# Nanobody variants against chemosensory protein 17

The target is chemosensory protein 17 from Ditrysia: MRSAILLTILALVTMSLAEDAEKKEEKGKENEDKYTDRFDSLNVDEIVANRRLLVPYIKCALDRGRCTPEGKEMKAHIQDAMQTACKKCTDKQKAGARQVVNHIKDNEKIYWDELTNKYDPKGEYKPVYEAFLAGKDPQ

The starting binder is a nanobody (VHH): EVQLVESGGGLVQPGRSLTLSCAASGSLFDDDANGWYRQAPGKQRELVAAIENDWKLYADSVKGRFTISRDNAKNSIYLQMNSLRPEDTALYYCARETLGPDGKLYWGQGTQVTVSS

Computed backbone of the complex, before any changes:
Amino acid sequence: MRSAILLTILALVTMSLAEDAEKKEEKGKENEDKYTDRFDSLNVDEIVANRRLLVPYIKCALDRGRCTPEGKEMKAHIQDAMQTACKKCTDKQKAGARQVVNHIKDNEKIYWDELTNKYDPKGEYKPVYEAFLAGKDPQ
Amino acid sequence: EVQLVESGGGLVQPGRSLTLSCAASGSLFDDDANGWYRQAPGKQRELVAAIENDWKLYADSVKGRFTISRDNAKNSIYLQMNSLRPEDTALYYCARETLGPDGKLYWGQGTQVTVSS
């Protein structure tokens, strides 16, 4: 179990493996404009407490290491979640994302700066995702 | 506890080069994240370059001019700064985040780089 960035953008675990995509029709009606909630049971507290679980997901997001299927799906949604203040996230996913992303921002300075340089190099969305992280997103 | 000591700063003319060094106490590991930051007067400290294993990242403002490297045998991280510009004037800091369950961020004291005619 090695996920924190996965949970930083919980909505990104829409895929638990590509196979579940073929059954997305049935599940789409439960979460019409939301990321899949299939992985909402992941233990965010454990991941933020254990850097060895966290770092592999950070490296996946930075294109520096292997991605698990969950990590690939997380990475596929990082940009949308960052730009939209996690609009497609369920409430549980928002809470988990805030917990993990704030942990990275507060405790993984170099990785945090690398992530923001990769996904928002012009700082264009900083007001959006910082408001989300503080629980003050305007939507 | 890790100590980081930067050196190599100085006053140089625009267009010239400098090499910054960061010596670490204790062993460097490939998996540790290492970076160079800079802070100009009145501005926030910003990432300039980062290295982990063979992977490197550069801020857009320095791409093509700066190169980060690591020499584990010397416990050192380097920043080669070419084609220096007045806007590169700043206090440059080395940073390291150690791998492990209690990973910790360490900073050096900084070395001043001034680019001026």
């Amino acid at each position: 179990m090695r996920s924190a960035i996965l949970l930083t953008i919980l909505a990104l675990v829409t895929m638990s493996l590509a196979e579940d995509a073929e059954k997305k029709e049935e599940k789409g009606k439960e979460n019409e404009d939301k990321y899949t909630d299939r992985f909402d049971s992941l233990n965010v507290d454990e991941i933020v407490a254990n850097r060895r679980l966290l770092v592999p997901y950070i490296k996946c997001a930075l294109d520096r290491g292997r991605c698990t299927p969950e990590g690939k799906e997380m990475k596929a949604h990082i940009q949308d979640a960052m730009q939209t203040a996690c609009k497609k996230c369920t409430d549980k996913q928002k809470a988990g994302a805030r917990q993990v992303v704030n942990h990275i921002k507060d405790n993984e300075k170099i990785y945090w700066d690398e992530l923001t340089n990769k996904y928002d190099p012009k700082g264009e969305y900083k007001p959006v995702y910082e408001a989300f992280l503080a629980g003050k997103d305007p939507q | 506890e890790v100590q980081l000591v930067e050196s190599g700063g100085g006053l140089v003319q625009p267009g010239r080069s400098l090499t910054l060094s960061c010596a670490a106490s204790g062993s460097l590991f490939d998996d540790d994240a290492n970076g160079w930051y800079r802070q100009a007067p009145g501005k926030q400290r910003e990432l300039v370059a980062a290295i982990e294993n063979d992977w490197k990242l550069y801020a857009d403002s320095v791409k093509g001019r700066f190169t980060i490297s690591r020499d584990n045998a010397k416990n050192s991280i380097y920043l080669q700064m070419n084609s220096l510009r007045p806007e590169d004037t700043a206090l440059y800091y080395c940073a390291r985040e150690t791998l492990g369950p209690d990973g910790k961020l360490y900073w050096g004291q900084g070395t001043q780089v001034t680019v001026s005619s």

Numbering is sequential along each chain, not by an antibody scheme. All structures and outcomes here come from computation rather than experiment.

The site is largely helical and rich in charge. One target stretch, from N107 to N117, places hydrophobic I110 and Y111 among E108, K109, D113 and E114. Another supplies the basic residues R51, K59 and R64. In the starting model, the binder's CDR2 faces K59, R64, Y111 and E114, its framework covers K109, I110, D113 and E114, and its CDR3 lies by R51 and E108 to I110.

Each variant is made from, and compared with, the best design so far, called the parent sequence.

## CDR2 beside target E114

The first mutation is L57T, at a CDR2 leucine that rests against target E114. The modelled interface improves greatly, and T57 enters the parent sequence. Threonine still touches E114, reaches N117, and hydrogen-bonds to R64 and E114. Backbone hydrogen bonds also appear from binder Y58 to target N117 and from binder G100 to target R51. A small hydroxyl side chain probably suits this charged patch because it offers polar partners that leucine cannot.

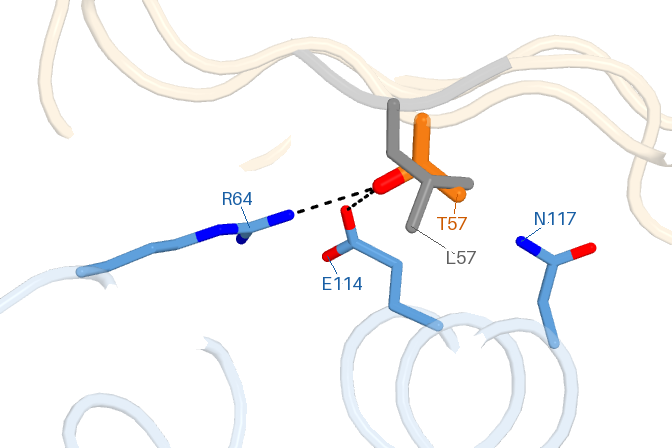
L57T with target R64, E114 and N117, showing the old side chain in gray, the new one in orange and the target's residues in blue. Each close-up shows one of several predicted models, with close polar atoms joined by dashes; the discussion ignores those that don't recur across predictions.

## CDR3 along target R51 and N107 to I110

G103S adds a side chain to a CDR3 glycine that only grazes target R51. The ranking is essentially unchanged, and the parent keeps glycine. Serine settles against R51, and binder E97 picks up contact with target K109, but this extra contact appears to be worth little.

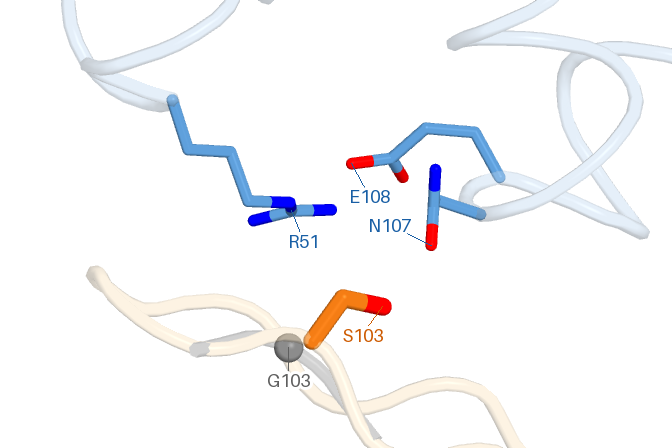
G103S near target R51, N107 and E108.

T98I replaces a threonine that, in the current parent, has only marginal contact with target R51. This variant ranks far lower and is dropped. The model cannot place the binder with confidence, and the old contacts do not explain why. One possibility is that the threonine hydroxyl helps shape CDR3.

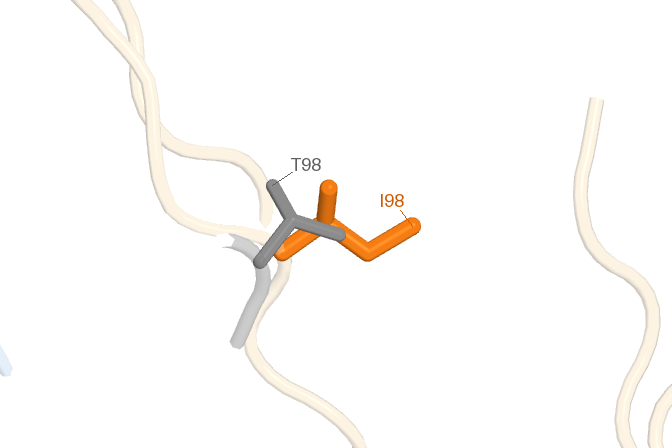
T98I, with no target residue near enough to be drawn.

The next variant combines E97R and L99W. Binder E97 lies against target E108 and I110 and hydrogen-bonds to the I110 backbone, with its negative charge close to that of E108. Binder L99 just brushes target R51. Computed binding goes up, and both mutations are carried forward. R97 forms a salt bridge with E108 and a hydrogen bond to the target backbone at N107, although it also presses against positively charged R51. W99 lies on target R51 and V55. Replacing repulsion from E108 with attraction could help, as could the broad indole surface, but their contributions cannot be separated.

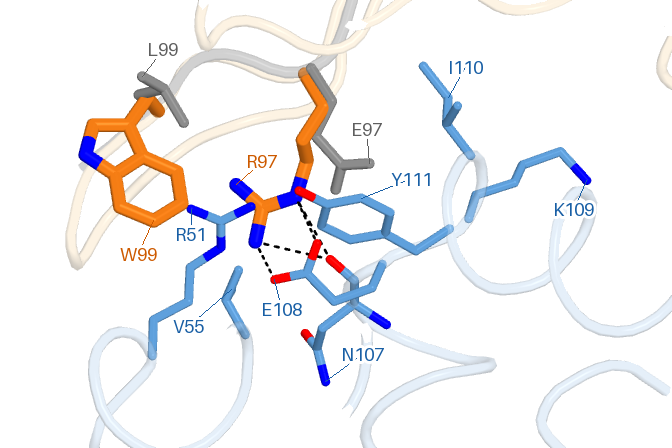
E97R and L99W among target residues including R51, V55, N107 and E108.

R97W exchanges that arginine, with its links to target E108 and N107, for tryptophan. The mutation is predicted to be very harmful, so R97 stays. No reliable binding arrangement emerges. A rigid, bulky ring may fit poorly in this polar spot beside the target backbone.

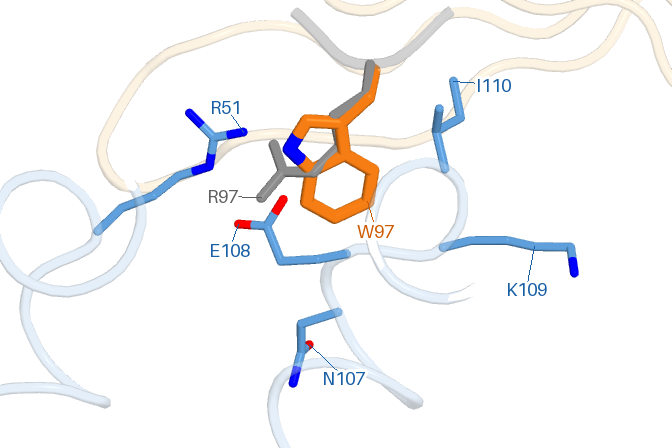
R97W with target R51 and N107 to I110.

L105D puts aspartate in place of a CDR3 leucine that sits against target K109 and I110. The modelled interface deteriorates, and leucine is retained. D105 hardly reaches either residue, and elsewhere binder E52 comes close to the like charge of target E114. An acid might seem a natural partner for K109, yet no salt bridge forms. The position probably needs nonpolar surface to cover I110 and the hydrocarbon part of the lysine.

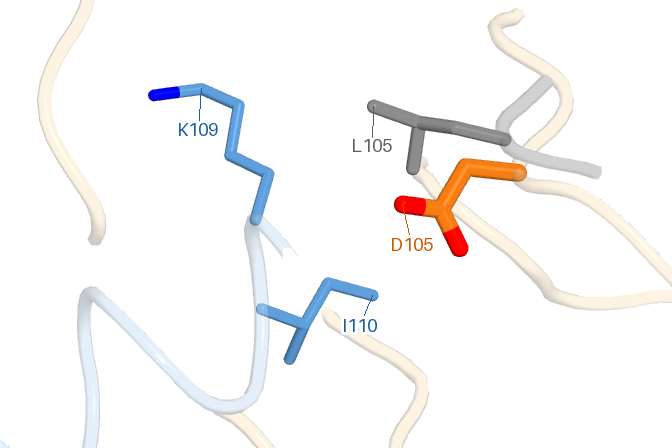
L105D beside target K109 and I110.

R97Q substitutes a neutral amide for the arginine that pairs with target E108, bonds to the N107 backbone and lies next to R51. The variant ranks higher and becomes the parent sequence. Q97 hydrogen-bonds to the target backbone at N107 and K109, while the salt bridge disappears, as does the contact of binder W99 with target V55. With R51 and E108 both nearby, a charge of either sign can meet a like charge. Glutamine likely benefits from engaging the backbone without that cost.

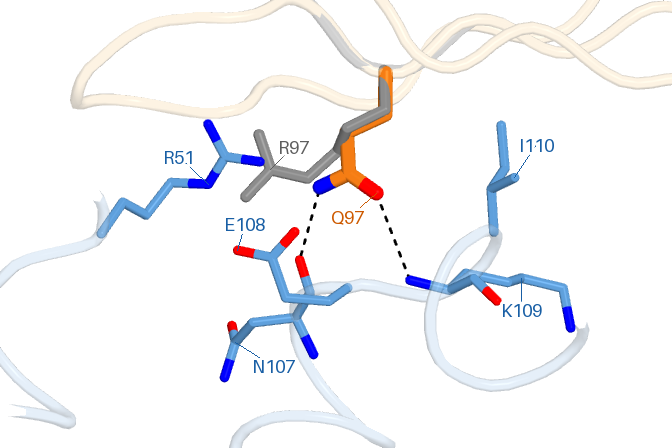
R97Q with target R51 and N107 to I110.

G103S is now made in the new parent, where the glycine skims target R51 and N107. It is predicted to be harmless but brings no clear gain, and it is not kept. Serine again contacts R51, while the hydrogen bonds from binder Q97 to target N107 and from binder G100 to R51 are lost. These changes may roughly cancel.

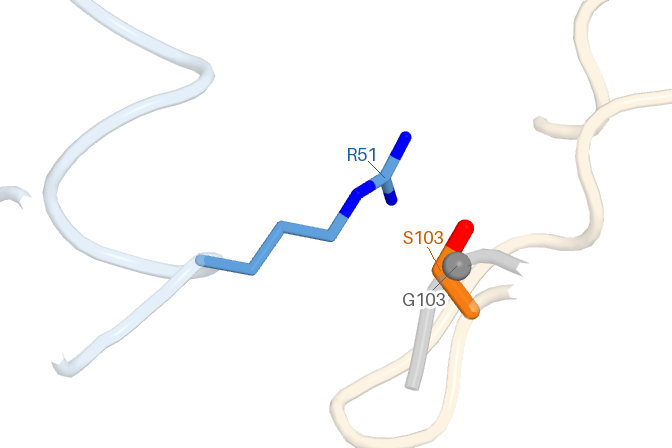
G103S beside target R51.

## CDR2 and CDR3 across the site

E52Y and Y58S come together in CDR2. Binder E52 forms salt bridges with target K59 and R64, and both touches and hydrogen-bonds to Y111. Binder Y58 bonds to target N117 through its backbone. Computed binding goes down sharply, and neither mutation is adopted. Y52 lies against K59, R64 and Y111 without the former polar links. S58 has no lasting contact with the target, and binder T57 loses its packing against E114 and N117. Lost charge pairing is a plausible cause, though this variant alone cannot apportion the effect.

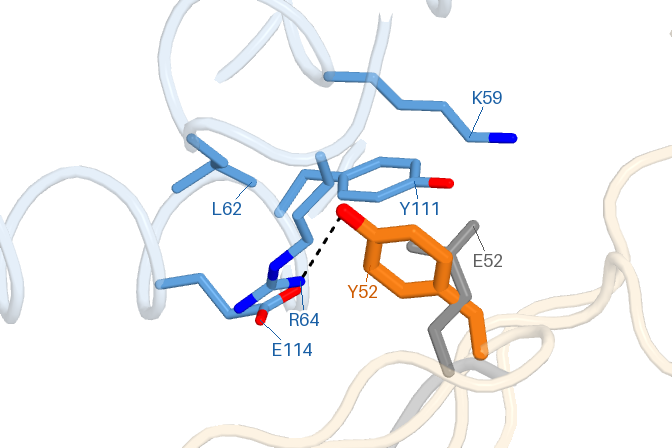
E52Y with target K59, L62, R64, Y111 and E114.

Another variant pairs A59D with Q97V. Binder A59 is at the very edge of contact with target N117, while Q97 bonds to the backbone of N107 and K109. Together the mutations are expected to hurt badly, and the parent stands. D59 remains as peripheral as alanine. V97 touches target I110, but its side chain cannot form hydrogen bonds. Losing the backbone links looks the likelier cause, although a cost from the aspartate cannot be excluded.

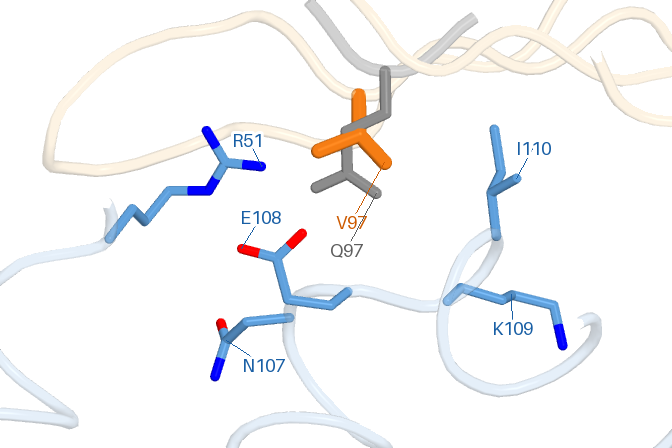
Q97V with target R51 and N107 to I110.

E52L with Q97R alters both the glutamate that engages target K59, R64 and Y111 and the glutamine that holds the target backbone. The combination ranks far lower and is set aside. Its placement on the target is too uncertain to assign contacts. Q97R alone would restore the previous parent, which ranks below the present one but has a defined interface. The further damage therefore points to E52L, probably because leucine cannot pair with the basic residues.

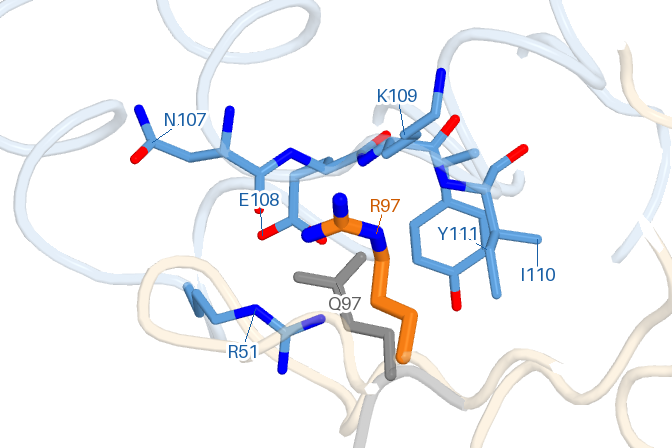
Q97R, laid onto the parent's pose, with target R51 and N107 to Y111.

A59E introduces glutamate at the binder alanine that lightly touches target N117. Computed binding holds about level, and alanine remains in the parent. E59 makes the same glancing contact, so this position seems to have room for an acid. That supports suspicion of Q97V in the earlier pair, though glutamate is not an exact stand-in for aspartate.

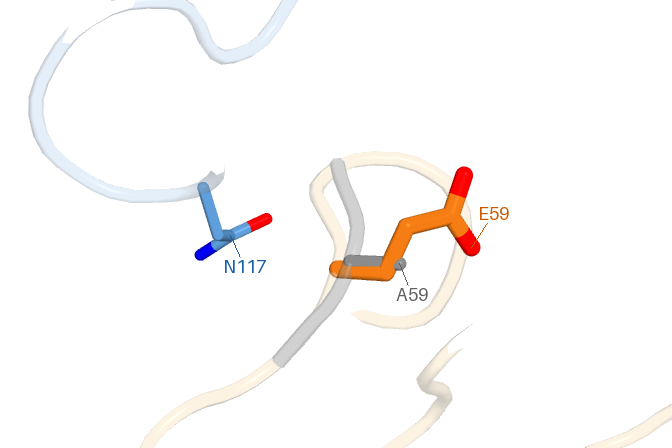
A59E beside target N117.

Q97S shortens the side chain that bonds to the target backbone at N107 and K109. The modelled interface deteriorates, so the mutation is discarded. Serine makes only faint contact with target R51, E108 and I110. It is neutral and polar like glutamine, but apparently too short to reach the same backbone groups.

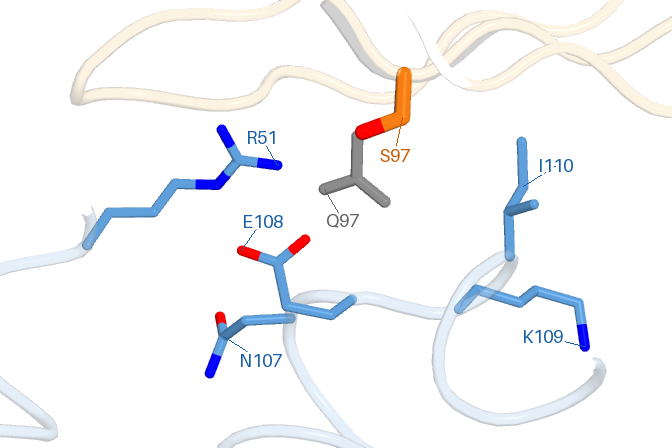
Q97S with target R51 and N107 to I110.

Q97K gives the same backbone-bonding position a long, positively charged side chain. This variant ranks lower, and Q97 is kept. Lysine preserves the hydrogen bond to target N107, loses the one to K109 and brings its charge near R51. As with arginine, the likely drawbacks are repulsion and a less complete match to the backbone.

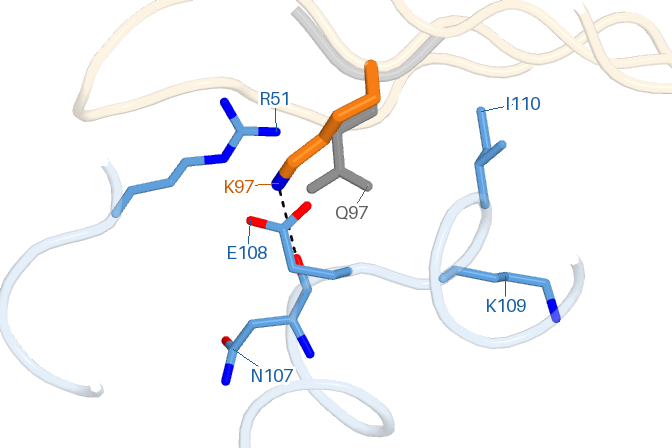
Q97K with target R51 and N107 to I110.

E52Y, this time alone, replaces the glutamate that pairs with target K59 and R64 and bonds to Y111. It is predicted to be strongly harmful, and the parent is unchanged. Here tyrosine rests on target Y111 and E114 and hydrogen-bonds to E114, while binder W99 gains contact with target R52. The salt bridges are gone, however, along with the links from binder T57 and Y58 to target N117. E52Y is thus enough for a large drop without Y58S. The tyrosine and leucine variants all suggest that negative charge is what suits this position.

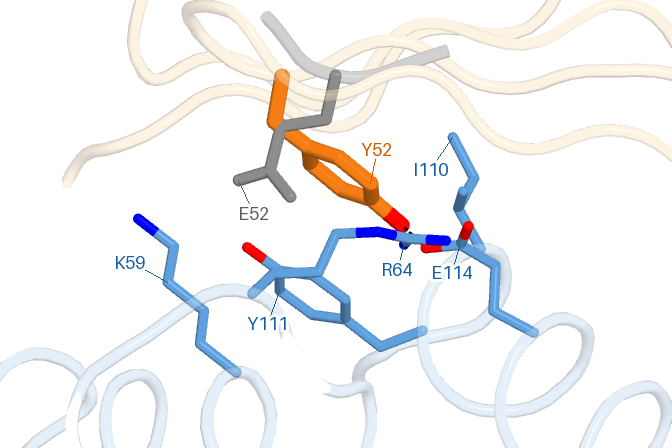
E52Y with target K59, R64, I110, Y111 and E114.

## The whole interface

The best design of the series carries L57T, E97Q and L99W. It ranks far above the start, and its interface is predicted with confidence.

Its sequence is: EVQLVESGGGLVQPGRSLTLSCAASGSLFDDDANGWYRQAPGKQRELVAAIENDWKTYADSVKGRFTISRDNAKNSIYLQMNSLRPEDTALYYCARQTWGPDGKLYWGQGTQVTVSS

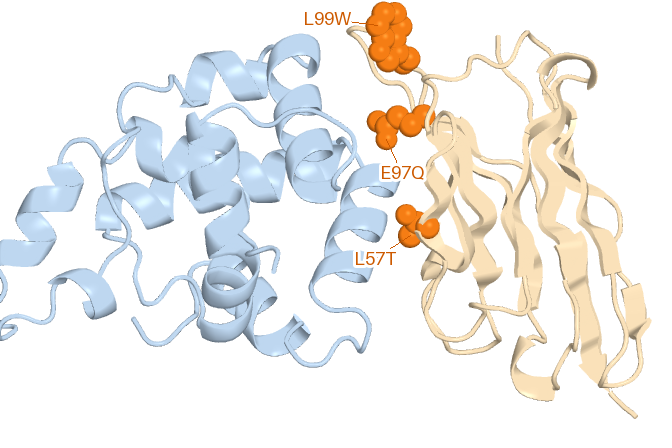
The final complex, with the target in pale blue, the binder in pale orange and the side chains that differ from the start as orange spheres.

## What the target wants from a binder

In CDR2, the predictions favor an acid at binder position 52, where glutamate pairs with target K59 and R64, and a small hydrogen-bonding residue at 57, where threonine links R64 and E114. In CDR3, they favor a neutral polar side chain at 97 that is long enough to reach the target backbone at N107 and K109, with glutamine the best of those tried. At 105 they favor hydrophobic cover for K109 and I110. W99 is compatible with this interface, but it is never tested alone and makes no prominent contact in the final model.

Binder A33, Y37, L47, A50 and W107 provide further packing along the target helix from K109 to E114, and binder W55 leans on target R64. None is varied, so their roles rest on modelled contacts alone. Binder positions 59 and 103 tolerate glutamate and serine, respectively, without clear benefit.

The predictions argue against tyrosine or leucine at 52, leucine at 57, aspartate at 105, and charged, short or bulky residues at 97. They also disfavor isoleucine at 98, even though the threonine there scarcely meets the target.